The target is a bacterial N-acetyltransferase domain-containing protein.

Target sequence: MEYFLKKLSYQETIALYNQIQEEFTAYGFGAYAVEEKVTGAFIGFVGLHNVTFEVDFAPTVEILWRLLPEFWGRGYATEAAVACLNYAKEELKLKEVVSFTSLFNKRSEHVMQKIGMTRIKEFNHPLVEPEHSLYRHVLYKIVL

Starting nanobody (VHH), numbered sequentially rather than by an antibody scheme: EVQLVESGGGLVQAGGSLRLSCVASGILLIFYDTAWYRQPPGNERDWVATIMDDVTSYADSVKGRFTVSRDNAKNTLYLQMNSLEPEDTATYYCWDLNFQIWGQGTLVTVSS

This is the structural model for those sequences.
């Protein structure tokens, strides 16, 4: 991890972008490295997943983001998510995407609201064990 | 290619301890939700422990004895198993929820 953070560059970010588009087709998952424009620092990932597990809103495509903790609270997740939604609309021609997180993840839920997604419902995540404290999730959706 | 590789299994006497490791490649574990499962001989896989959003959760049968943790610098998920019982004998698997992929497993045998 330390080595990748020190060597990650704008060119590596672009190369990863092209690879991610191929992986989205093959594996139902695509992620983009998020990099701060001024410094080139690696911040985290934003991505699209096919949702194929057994829920009433599947099959669909999920948008998600994961940032390193030192970059939380700076608007980076919102900025990255908006860019990813534009890509989903313009390049992938998707008509809608969803997002979901545990009920306790208010930071991610706030980002969903800020990028214009609408709260749909709560649900139990079928791949999370019922005994897990984060079993209950909230679902958001946006029409592109 | 995303891969999970478990190690650290072996033979241990009841009351002993082992630490299992799951080294990930192709993903950074800090960003994803991962779990340990186990498959006792002749049985189905049972959930053991999960780390999701840095929150840990455990099956009742292992609470207080097992601890899941992650070393982000080594991109490795750990399962520290203490006070082992013969019922803990199983092949232990690392699993990633986001990619829905399994490791190949590591065998733990707890003898009386």

Every structure and outcome here is a computed prediction, not a measurement.

With T50Y, the binder is predicted to hold the target less firmly than the starting design does. T50, in CDR2, rests against target H132. With tyrosine there, the binder cannot be placed reliably, so the idea that the ring is too bulky for this spot is only an inference. The starting sequence remains the working design.

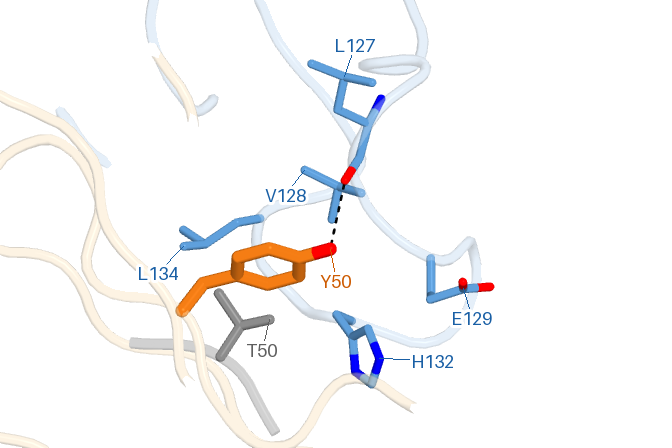
T50Y near target L127, E129 and H132, with the old side chain gray, the new one orange and target residues blue. The close-ups each come from a single predicted structure, whose polar contacts are dashed; the text counts only contacts that most of the models share.

The binder with G26N/Y32F/D53L/Q100R is expected to bind more avidly than the working design. In CDR1, position 26 makes no lasting contact either way, while ring 32 sheds its hydroxyl and moves from target F29 to F45. In CDR2, L53 keeps the aspartate's contact with target L134 and adds N105. In CDR3, R100 still lies against target L127 and gains a hydrogen bond to target T52. Less polarity beside hydrophobic residues and arginine's longer reach may both help, but the credit cannot be divided. All four changes carry forward.

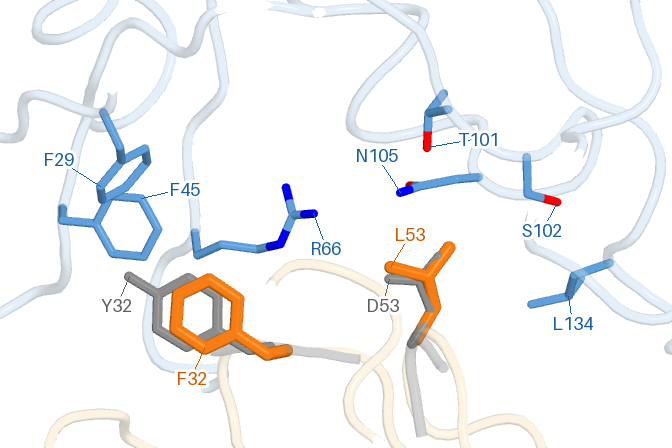
D53L and Y32F, with target F29, F45, N105 and L134.

I'd call N98M a winner for predicted binding. The CDR3 asparagine only grazes target H49 and R66, whereas methionine settles against target F29 and H49. A longer, flexible, nonpolar side chain probably fits these rings better than a short amide does. M98 joins the working design.

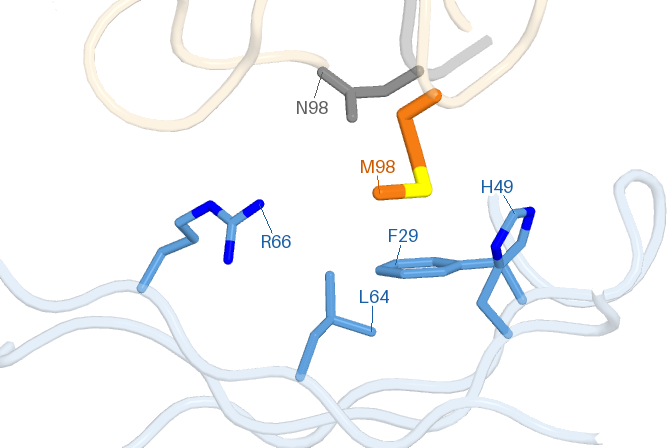
N98M among target F29, H49, L64 and R66.

With T34I/T56I, the modelled binder holds the target more firmly. Position 34, in CDR1, has no persistent contact before or after, and position 56, in CDR2, merely brushes target H132 in both forms. The contacts do not explain the gain, but both isoleucines are kept.

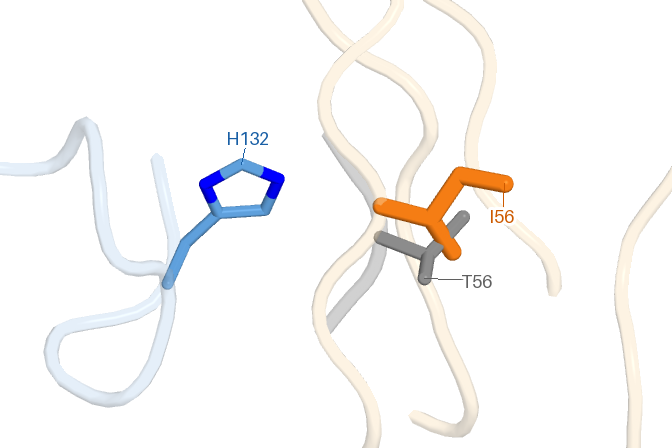
T56I beside target H132.

The binder with S57N/F99Y is predicted to bind far less avidly than the working design. S57, in CDR2, sits against target H132 and hydrogen-bonds to the backbone of target S133, while F99, in CDR3, meets target F29. The mutant has no dependable modelled position. Asparagine may spoil the serine's short hydrogen bond, or the added hydroxyl may suit the ring contact poorly. Neither change is kept.

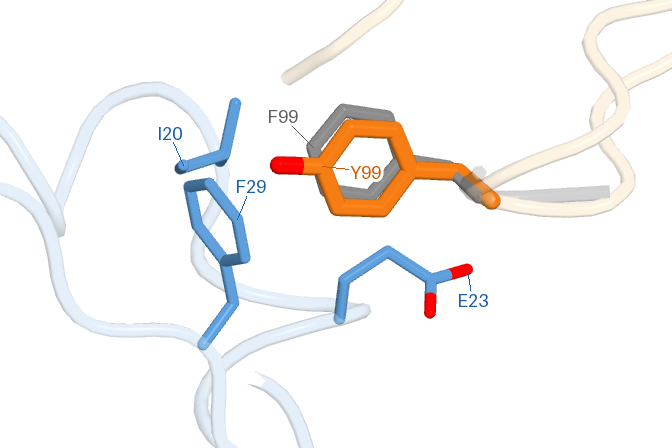
F99Y laid onto the earlier design's pose, with target I20, E23 and F29.

I'd call I30V/L97E/F99D/R100Q a heavy loser for predicted binding. In the working design, I30 of CDR1 touches target L68, and CDR3 covers target L127 with L97 and R100, and target F29 with F99. How the mutant sits is uncertain. Two acids facing hydrophobic partners are a plausible cause, although the arginine that bonds to target T52 is also gone. The mutant is dropped.

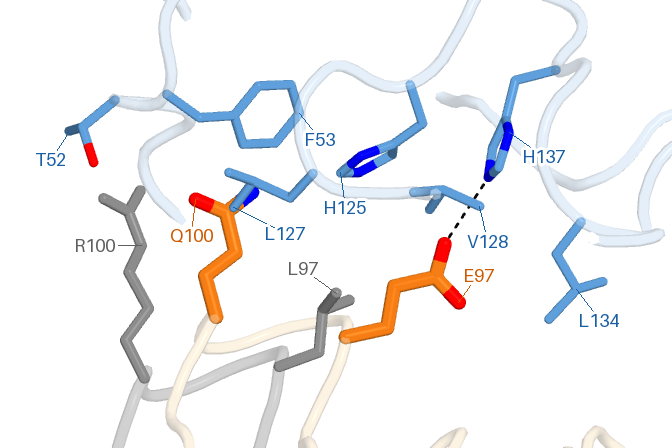
R100Q and L97E near target T52, H125 and L127.

With I30L/M52E/L97P/M98N, the binder is predicted to hold the target far less firmly, and the working design stands. No trustworthy complex emerges, so we reason from the old contacts. Glutamate brings charge to where M52 of CDR2 meets target V128 and L134, proline may bend CDR3 beside target L127, and M98N undoes an earlier gain. The effect of reshaping residue 30 beside target L68 cannot be separated from these.

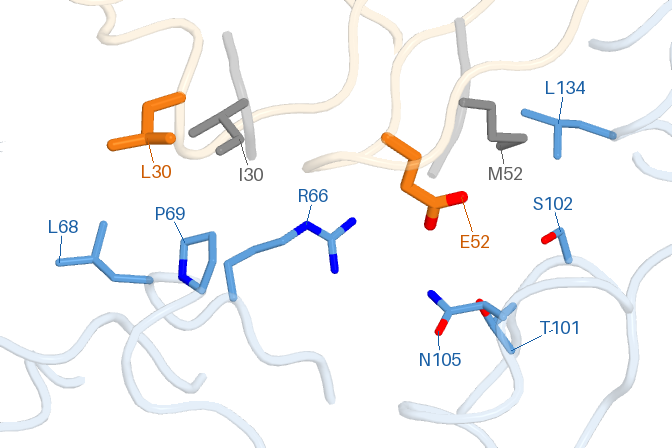
M52E and I30L, with target R66, L68, N105 and L134.

The binder with L53V/F99L is expected to bind much less avidly than the working design. Both smaller side chains lose their target partners: N105 and L134 for position 53, F29 for position 99. Binder F32 also leaves target F45, and new contacts from binder M52, L97 and M98 do not compensate. Hydrophobic character without enough reach seems insufficient, and both changes are discarded.

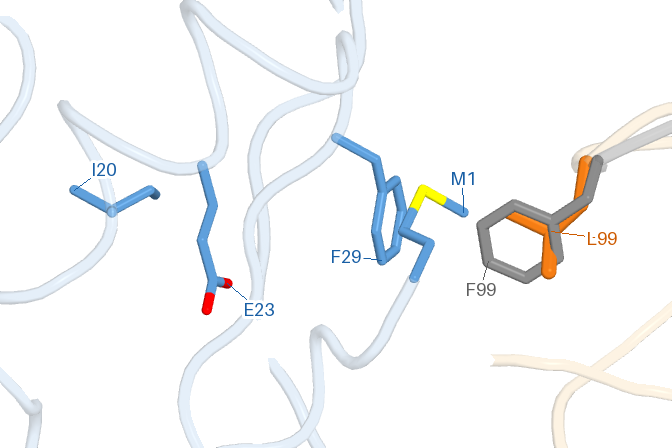
F99L near target I20, E23 and F29.

I'd call F99W/R100L a loser for predicted binding. Tryptophan fails to keep the contact with target F29, while leucine gives up the hydrogen bond to target T52 and only skims target L127. Binder W95 now leans on that target leucine, apparently without making up the difference. Either change could be responsible, and F99 and R100 stay.

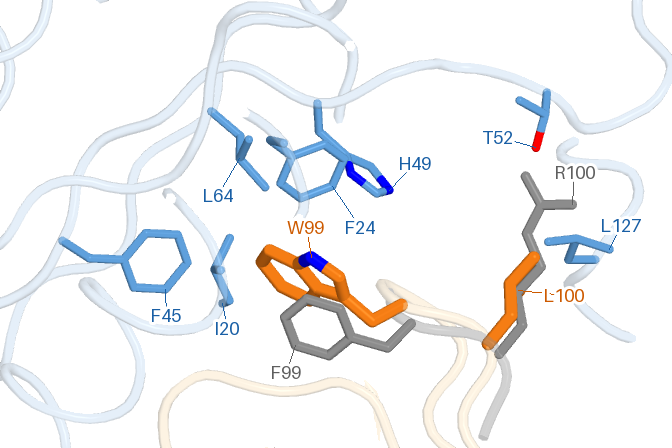
F99W and R100L, with target I20, H49, T52 and L127.

With F99D, the modelled binder holds the target far less firmly. Aspartate loses target F29 and scarcely reaches target H49, and the binder shifts on the surface. This single change shows that position 99 matters by itself, probably because a small charged group cannot replace contact between two aromatic rings. F99 is retained.

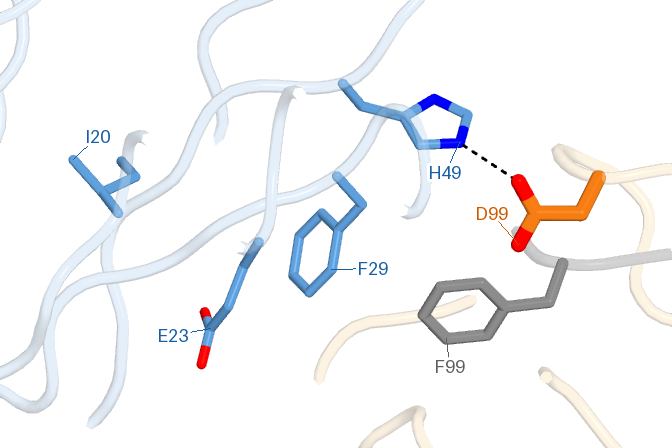
F99D with target I20, E23, F29 and H49.

The binder with F31I is predicted to bind far less avidly than the working design. F31, in CDR1, nestles among target F42, G44, F45, R66, L67 and L68, with a backbone hydrogen bond to R66. Isoleucine keeps that bond but touches only target F45 and R66, and the binder moves. The site appears to need a broad, flat ring to fill it, so F31 stays.

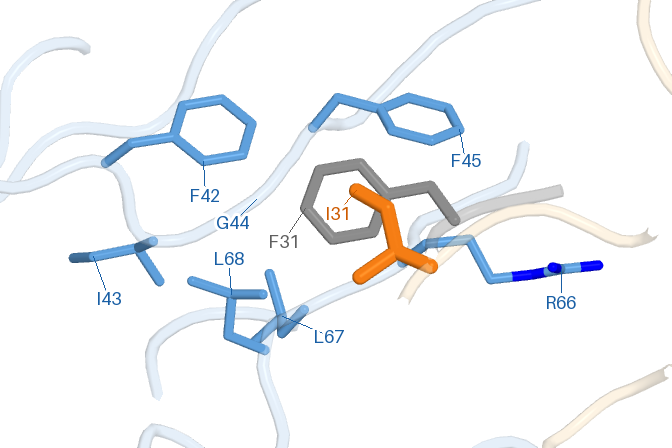
F31I among target F42, G44, F45, R66, L67 and L68.

I'd call F31I/S57T a loser by a wide margin in predicted binding. Here I31 touches only target F45 and L68, without the bond to target R66. T57 stays against target H132 but loses the bond to the target S133 backbone. Binder M98 and F99 also part from target H49 and F29, respectively. Since F31I is damaging alone, the threonine's share is unknown. Neither carries forward.

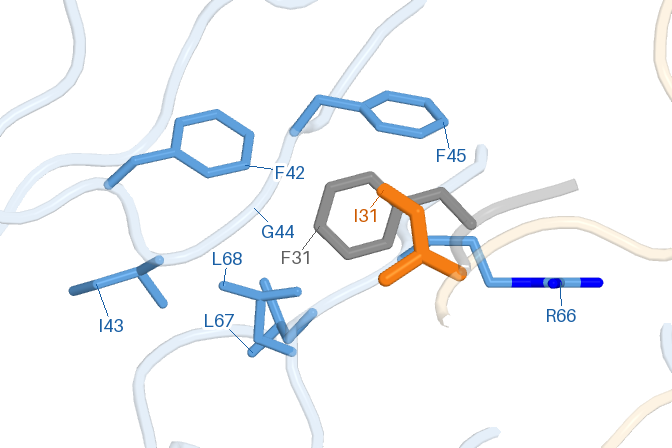
F31I in the double mutant, with target F42, F45, R66 and L68.

With L28F/F31A/F32H/S57R, the binder is expected to hold the target much less firmly, and the mutant is set aside. Its placement is too uncertain to read. Alanine removes the well-surrounded F31 ring, a likely cost given F31I. But the other changes also alter the residues facing target F42 (binder 28), F45 (binder 32), and H132 and S133 (binder 57).

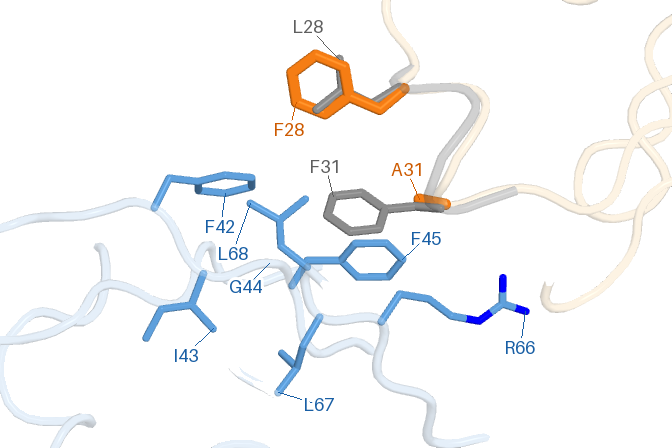
F31A and L28F laid onto the earlier design's pose, with target F42, F45, R66 and L68.

The binder with T50V is predicted to bind far less avidly than the working design. T50 lies against target H132 and, in this design, makes a backbone hydrogen bond to it. Valine is nearly the same size, with a methyl in place of the hydroxyl, yet yields no reliable complex. Together with T50Y, this suggests that both small size and polarity matter, though the contacts do not establish the hydroxyl's role. T50 stays.

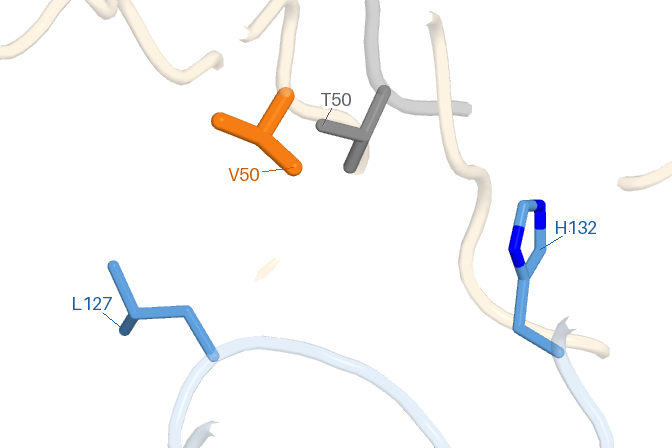
T50V beside target L127 and H132.

I'd call F31L/F32D/L53Y/F99Y a large loss for predicted binding. The binder shifts, with L31 keeping most of the ring's partners but losing target G44, and D32 only grazing target F45 and R66. Y53 gains hydrogen bonds to target R66 and N105, Y99 still meets target F29, and binder M98 trades target H49 for F45 and L64. The new bonds may simply be outweighed by the loss of both CDR1 rings. The working design is unchanged.

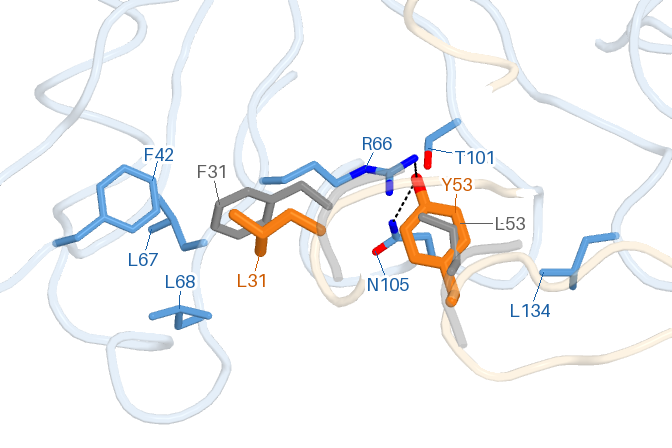
F31L and L53Y, with target F42, R66, L68, N105 and L134.

With S57Y, the modelled binder holds the target far less firmly. Serine fits against target H132 while bonding to the target S133 backbone, and the tyrosine mutant cannot be positioned with confidence. Crowding is a reasonable inference, consistent with the mutants carrying asparagine, threonine or arginine here, though those had other changes too. S57 is kept.

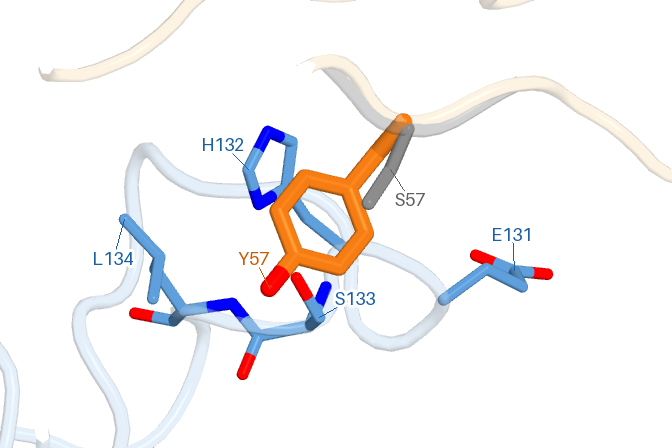
S57Y laid onto the earlier design's pose, with target E131, H132, S133 and L134.

The binder with L28H is expected to bind much less avidly than the working design. Histidine still touches target F42, as the CDR1 leucine does, but binder F32 loses target F45 and binder M98 loses target H49. A more polar ring may be a poorer partner for phenylalanine and may disturb the seating of the loops. L28 remains.

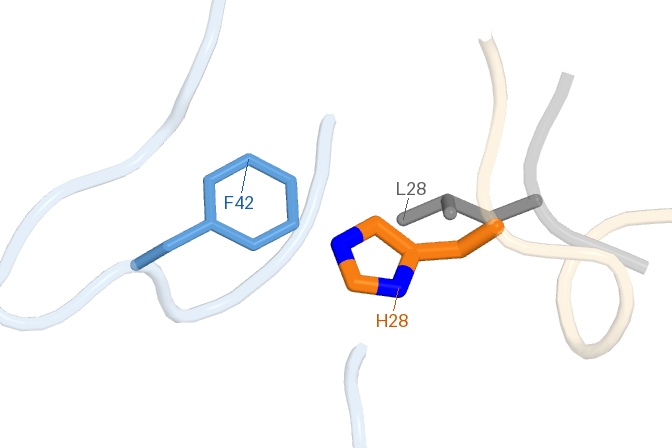
L28H beside target F42.

I'd call L53W/L97Y a heavy loser for predicted binding. W53 lies against target R66, giving up the leucine's contacts with target N105 and L134. Y97 keeps target L127 and adds V128, and binder S57 gains a hydrogen bond to target H132. Tryptophan may be too large for the leucine's niche, but the contacts do not clearly explain so large a drop. Neither change is adopted.

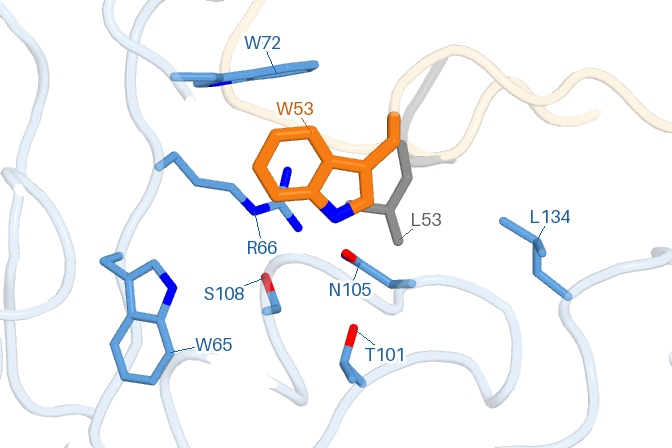
L53W with target R66, N105 and L134.

The best design overall carries G26N/Y32F/T34I/D53L/T56I/N98M/Q100R. It is predicted to bind far better than the starting nanobody, and its interface is modelled with confidence.

Final sequence: EVQLVESGGGLVQAGGSLRLSCVASNILLIFFDIAWYRQPPGNERDWVATIMLDVISYADSVKGRFTVSRDNAKNTLYLQMNSLEPEDTATYYCWDLMFRIWGQGTLVTVSS

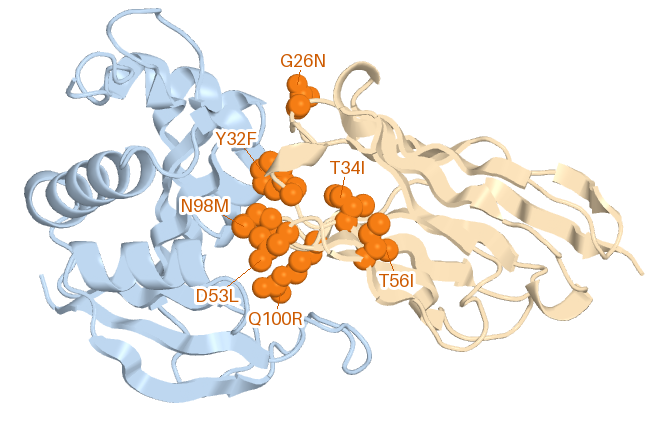
The whole final complex, with the target pale blue, the binder pale orange and side chains that differ from the start as orange spheres.

What, then, does this target want? In CDR1, the predictions favor hydrophobic side chains, above all phenylalanine at 31, in the site formed by target F42, G44, F45 and R66 to L68. Leucine is preferred to histidine at 28, against target F42. Binder I30 and F32 complete this patch on target L68 and F45, and binder D33, never varied, forms a salt bridge with target R66.

In CDR2, they favor small hydroxyl-bearing residues, T50 and S57, beside target H132 and S133, with the medium-sized nonpolar M52, L53 and V55 around target L134. The framework contributes too, with binder Y37 bonding to target E129 and binder W47 resting on target E129 and E131, although neither position was tested.

In CDR3, they favor methionine at 98 and phenylalanine at 99 against target F29, with L97 and R100 covering target L127 and the arginine bonding to target T52. The preferences at binder positions 28, 31, 50, 57, 98 and 99 rest on single changes and are the best supported.

The predictions argue against shrinking the ring at 31, enlarging 50 or 57, removing the hydroxyl at 50, or putting an acid at 99. Less directly, they discourage acids at the other hydrophobic contacts and large aromatics at 53, even when such changes bring new contacts.